Q: A loop methionine of bacterial Glutaredoxin-3, our target, sits where a nanobody's CDR2 and CDR3 meet.

The target sequence is: MARDVTVYTTSTCPHCSHVKEFLSQKGVRFKEFNVADDERARDEMVRKTGRMAVPTIIVDGHVVVGFNRSELEKLLMQ

The starting nanobody is: QVQLQESGGGLVQAGGSLRLSCTTSGLTSSINIISWFRQAPGEEREFVGAINLKFDFLDYADSVKGRFTISRDNAKNTFYLQMNSLKTEDTAVYYCAASSEPFTYGGEGYDYWGQGTQVTVSS

Structure prediction before any mutation:
């Protein structure tokens, strides 16, 4: 099932690469925004989540702050 | 050299309030975040909230959002954690920490830590 997945990252964030690897291994397509370089994406992340943390993942409108593998697996299996 | 010192901890009844202070010295322009963490016995250190000095943003963990407020007094080089509607699960040693990284990710990337101040919430 195709999911609407967005990942907010920075280039220096090691757990951000882990999230991207995890999603790729699951065959999940995602949009990525670098919030250090993209002020609009940073503002959107804050508006949607209330947090200024990376990585932040949104799966079909559901917010996961940080790389929480078990929460992501639950959301992706729905 | 950046130094941080927490104060204001103590014993308080559930439903009560307490204000913690984090007094800083040697704070440089390269410090972008001041954060509060807490640790209860036998548990991992937990993010509580942060003031992001680079992007002027207040960031809070869901467990404390609406109850805790971070503020700053530049004249005193002090950051505050105002804790309202305290619960017994808020009992912990509270730490302030400083980092040059402008985004939060757990306790990683914090270069400087205070010694901690105990907060005990009784029922």

With each chain numbered sequentially, not by an antibody scheme, how do they fit together?

A: Every structure and effect here is a computed prediction, plausible but unmeasured. That methionine, target M52, touches binder F55, F57 and F103. Binder D59 forms a salt bridge with target R51. Each candidate is built on the template, the best design so far, and compared with it.

Q: How do the binder replacements E101I, T104V and Y105F change affinity?

A: They probably lower it greatly. Binder T104 makes backbone hydrogen bonds with target M52 and V54, while binder E101 and Y105 only graze the surface. Each replacement removes a polar group, but the candidate cannot be placed reliably, so the cause is unclear.

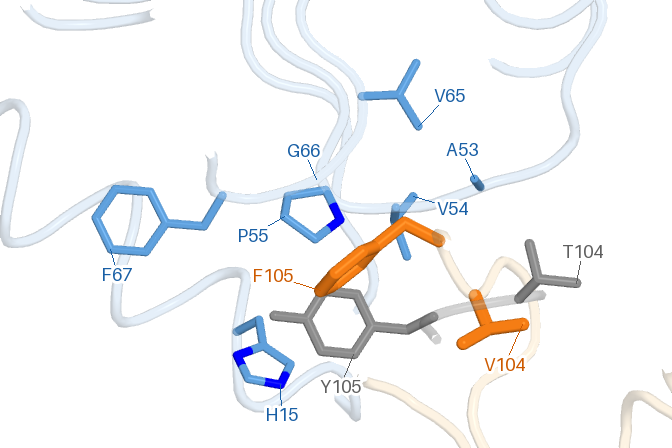
Y105F and T104V near target V54 and G66, with old side chains gray, new ones orange and target residues blue. Only one of the repeated predictions is pictured each time, with dashes for its possible hydrogen bonds; some don't hold up in repeat predictions, and the text doesn't count them.

Q: Could F55I and F57L cost the binder some of its grip?

A: Yes, the predicted grip loosens sharply, leaving no dependable fit. The original rings flank target M52, with binder F55 also against target R42, and binder F57 against target V46 and R51. Smaller, branched side chains may cover this patch poorly.

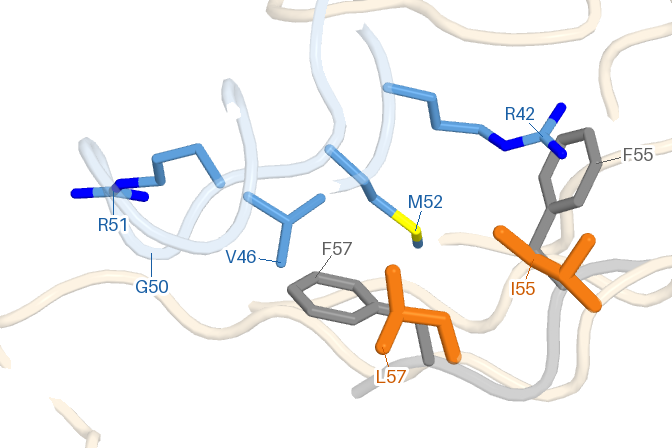
F57L and F55I beside target R42, V46, R51 and M52.

Q: Do F55I, F57Y, F103L and T104Y weaken the interaction?

A: Yes, the modelled interaction weakens greatly, and its geometry becomes uncertain. Binder F103 nestles among target T10, V35, A36, R42, M52 and V54. Leucine may underfill that pocket, though any of the replacements could contribute.

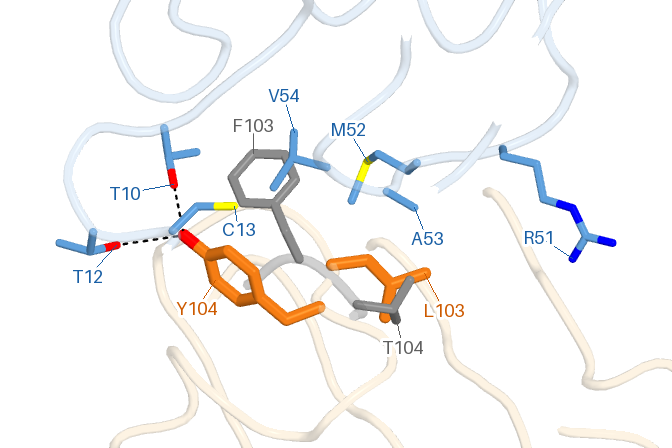
F103L and T104Y near target T10, M52 and V54.

Q: Tighter or looser binding after E101D, Y105I and E108D?

A: Looser, by prediction. Binder E108 leans on target H15 and hydrogen-bonds to it, while the other two positions make only glancing contact. Without a trustworthy arrangement for the candidate, the contacts cannot explain the loss.

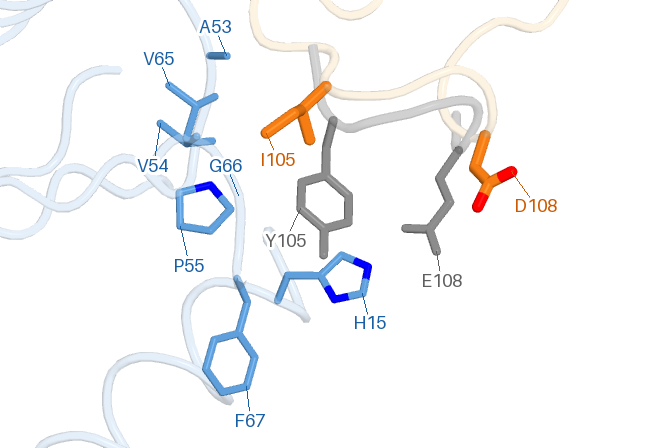
Y105I and E108D near target H15, V54 and G66.

Q: What do F55I, D59Y and F103L do to affinity?

A: They probably lower it steeply, and no clear binding mode remains. Binder D59 pairs with target R51 and hydrogen-bonds to the backbone of target M52. Neutral tyrosine cannot keep the salt bridge, which may compound the loss of both phenylalanines.

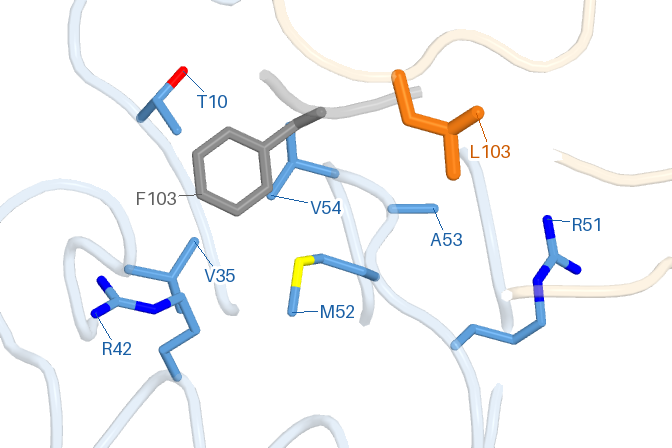
F103L, laid onto the template's pose, among target T10, V35, R42 and M52.

Q: Could E101R, F103Y and Y105F loosen the binder's grip?

A: Yes, it is expected to loosen greatly, with no settled fit. F103Y would bring a hydroxyl into a largely nonpolar pocket, and E101R reverses a charge beside target T12. Either might be costly.

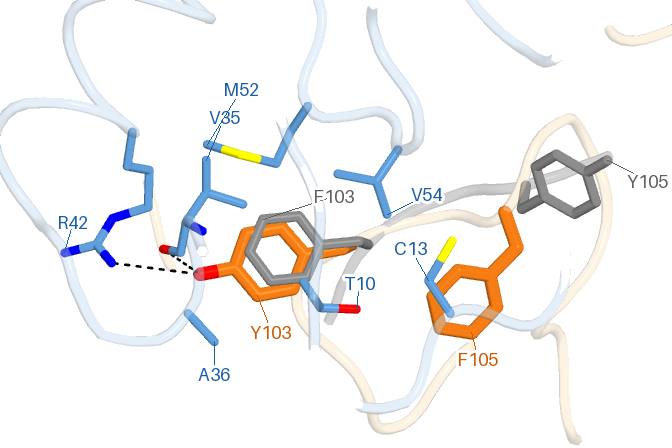
F103Y and Y105F with target T10, V35, M52 and V54.

Q: Do L53F, S99A and Y105I weaken the interaction?

A: No, the predicted interaction tightens greatly, and this becomes the template. Binder positions 53 and 99 make no lasting target contact before or after, and I105 grazes target V54 as tyrosine did. Elsewhere, binder D59 now rests against target M52, the backbone of binder Y60 hydrogen-bonds to target R51, and binder E101 bonds to target T10. The loops may settle better, but no single replacement can be credited.

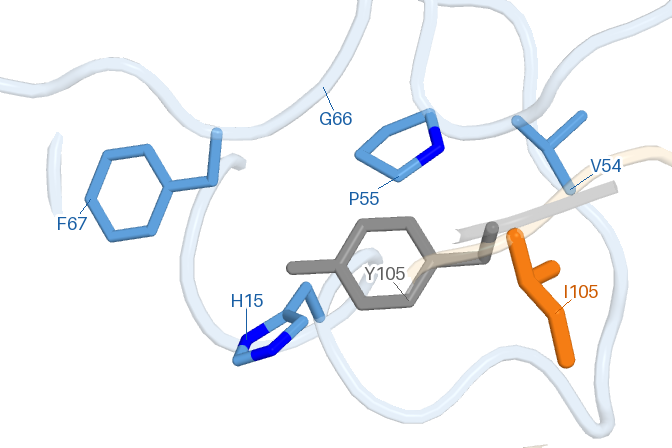
Y105I near target V54, P55 and G66.

Q: Tighter or looser after F55Y, G106Y, E108D and G109M?

A: Tighter, as modelled, so all four join the template. Where glycines offered no steady contact, binder Y106 lies against target H15 and P55 and hydrogen-bonds to the backbone of target F67, while binder M109 meets target P14. Binder Y55 keeps the old ring's contacts, and D108 still bonds to target H15.

Binder F103 gains a backbone bond with target V54 but loses touch with target M45, and binder T104 gives up its bond to target M52 and its contact with target A53. The newly covered surface plausibly outweighs those losses.

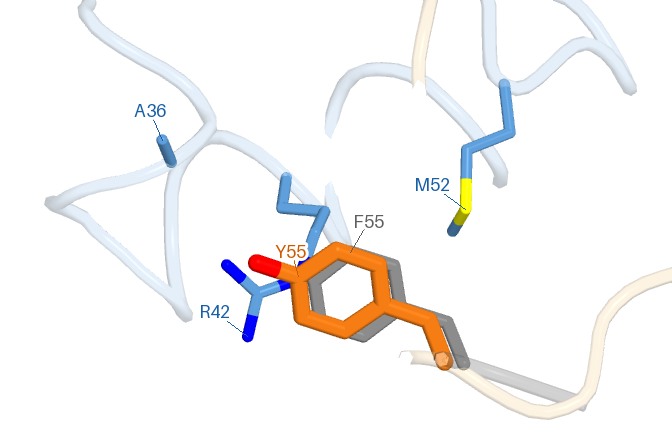
F55Y beside target A36, R42 and M52.

Q: How do Y55S, F57W, I105V and Y106W change affinity?

A: They probably lower it greatly, leaving the placement unresolved. Serine removes the ring against target R42 and M52. The tryptophans may crowd their sites, and binder position 106 loses the hydroxyl that could reach target F67.

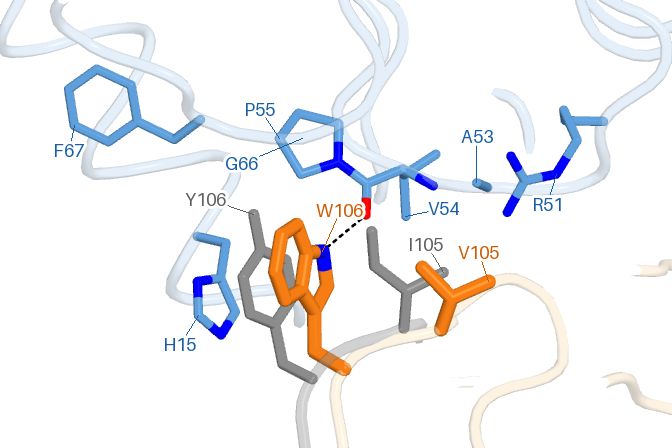
Y106W and I105V near target H15, P55 and F67.

Q: Could A99S, S100R, E101D and M109I cost some grip?

A: Yes, the computed grip is far looser, with no reliable geometry. Binder E101 hydrogen-bonds to target T10 and T12, which aspartate might not reach, and isoleucine may suit target P14 less than methionine does. Binder positions 99 and 100 lack steady contacts but could affect loop shape.

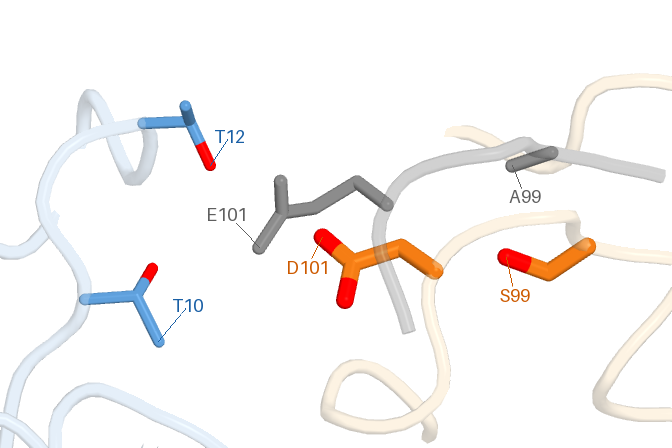
E101D and A99S with target T10 and T12.

Q: Do Y106L and D108S weaken the interaction?

A: Yes, the predicted weakening is large. Binder L106 still touches target H15 but loses target P55 and the bond to target F67. Binder S108 merely brushes target H15, where aspartate made a hydrogen bond. Those lost contacts probably help anchor CDR3.

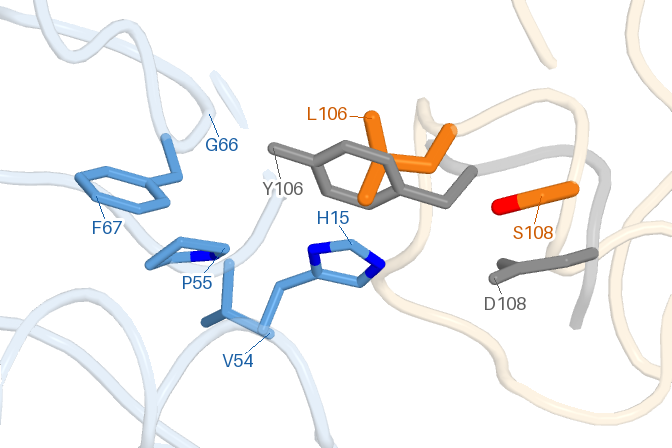
Y106L and D108S beside target H15, P55 and F67.

Q: Tighter or looser after Y55W, F57L, F103V and Y106H?

A: Far looser, by prediction, and without a definite fit. Rings that cover target M52, H15 and P55 all change together. Valine seems too small for binder F103's pocket, though its share of the loss is unknown.

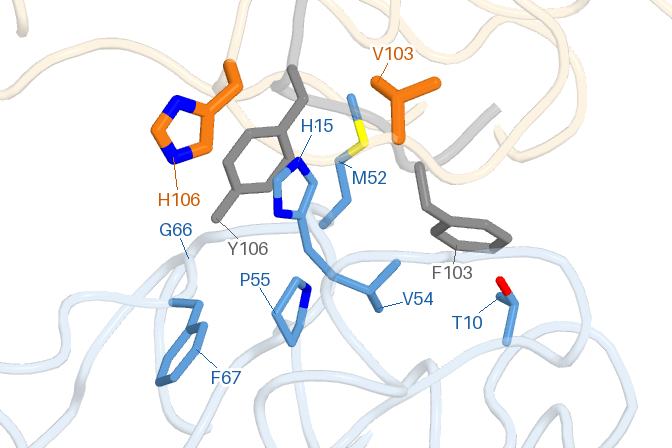
F103V and Y106H near target H15, M52, V54 and P55.

Q: How does affinity respond to Y55I, F57Y and I105L?

A: It probably falls sharply, and the new contacts are uncertain. Binder I105 only skims the target, so the likelier causes are losing the ring beside target R42 or adding a hydroxyl near target V46.

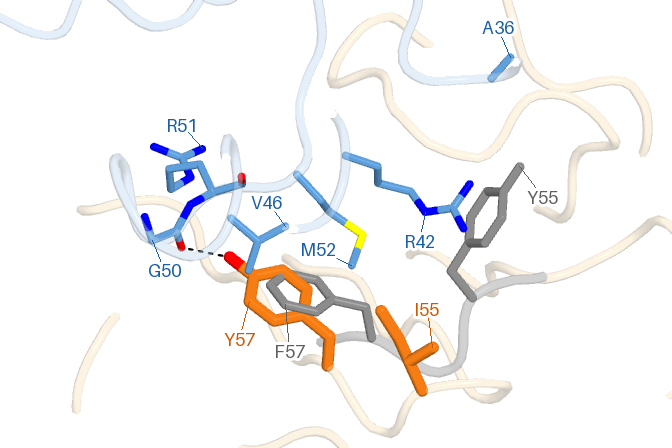
F57Y and Y55I beside target R42, V46 and M52.

Q: Could I33L and G107D cost the binder some grip?

A: No, the modelled grip tightens, and both enter the template. Neither position holds a steady target contact before or after. Binder K65 gains a hydrogen bond to the backbone of target G50, suggesting an indirect effect that the contacts do not otherwise explain.

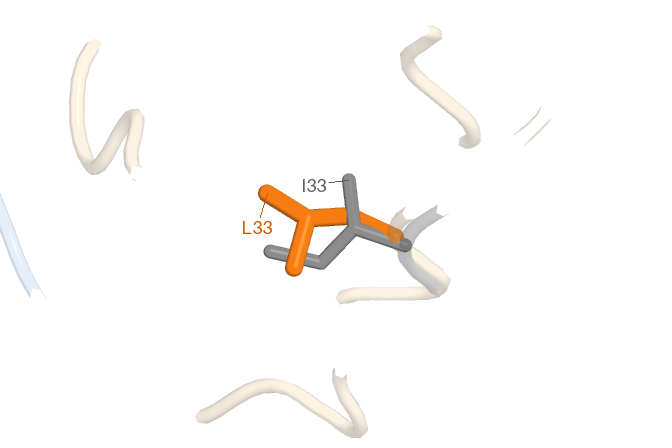
I33L, with no target residue close enough to be drawn.

Q: Do F57A and D59P weaken the interaction?

A: Yes, it is expected to weaken greatly, with no credible placement. Alanine removes the ring against target V46, R51 and M52. Proline forfeits the salt bridge to target R51 and may distort the binder's strand.

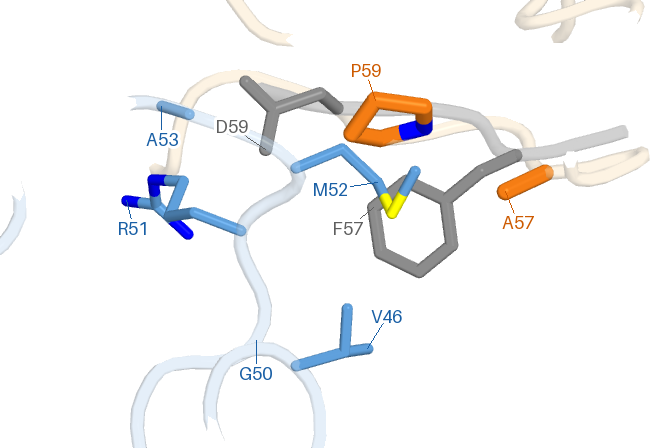
D59P and F57A beside target V46, R51 and M52.

Q: Tighter or looser after N52R, F103Y, Y106F and M109W?

A: Far looser in the prediction, with the arrangement unclear. Binder N52 just brushes target M52, so arginine may crowd it. A hydroxyl also enters binder F103's pocket, another vanishes beside target F67, and bulk grows near target P14. These effects cannot be separated.

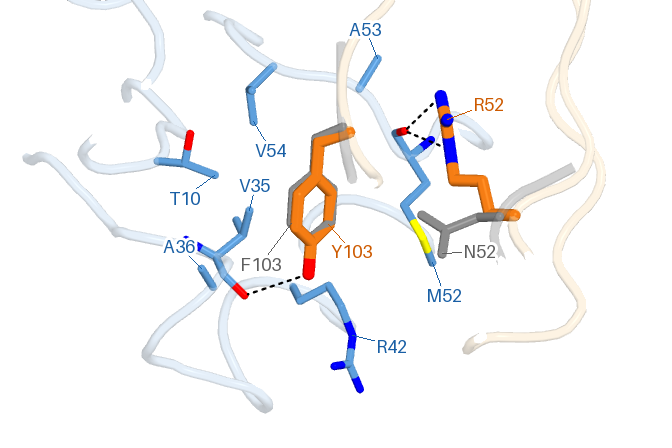
F103Y and N52R near target V35, R42, M52 and V54.

Q: Which design comes out best overall?

A: The one carrying I33L, L53F, F55Y, S99A, Y105I, G106Y, G107D, E108D and G109M. It is predicted to bind far better than the start, with a confidently modelled interface.

Its sequence is: QVQLQESGGGLVQAGGSLRLSCTTSGLTSSINLISWFRQAPGEEREFVGAINFKYDFLDYADSVKGRFTISRDNAKNTFYLQMNSLKTEDTAVYYCAAASEPFTIYDDMYDYWGQGTQVTVSS

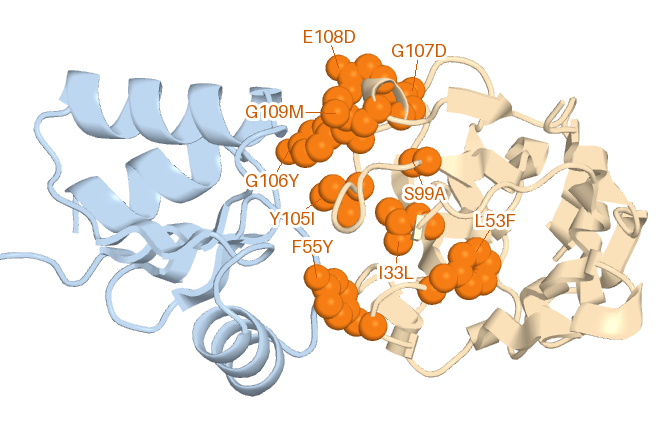
The final complex, with the target pale blue, the binder pale orange and side chains that differ from the start as orange spheres.

Q: What does this target want from a binder?

A: The predictions favor aromatic rings around target M52: tyrosine or phenylalanine at binder position 55, and phenylalanine at 57 and 103. They favor acidic partners too, with binder D59 facing target R51, binder E101 facing target T12, and binder D108 or E108 facing target H15. Binder Y106 and M109 extend the interface over target P14, H15, P55 and F67, while framework Y60 and K65 bond to target R51 and G50. Positions without direct contact may also help by shaping the loops.

Because replacements come in groups, the cautions are inferences. The predictions argue against shrinking the rings, swapping them for tryptophan, adding a hydroxyl at binder position 57 or 103, or giving up the D59 salt bridge.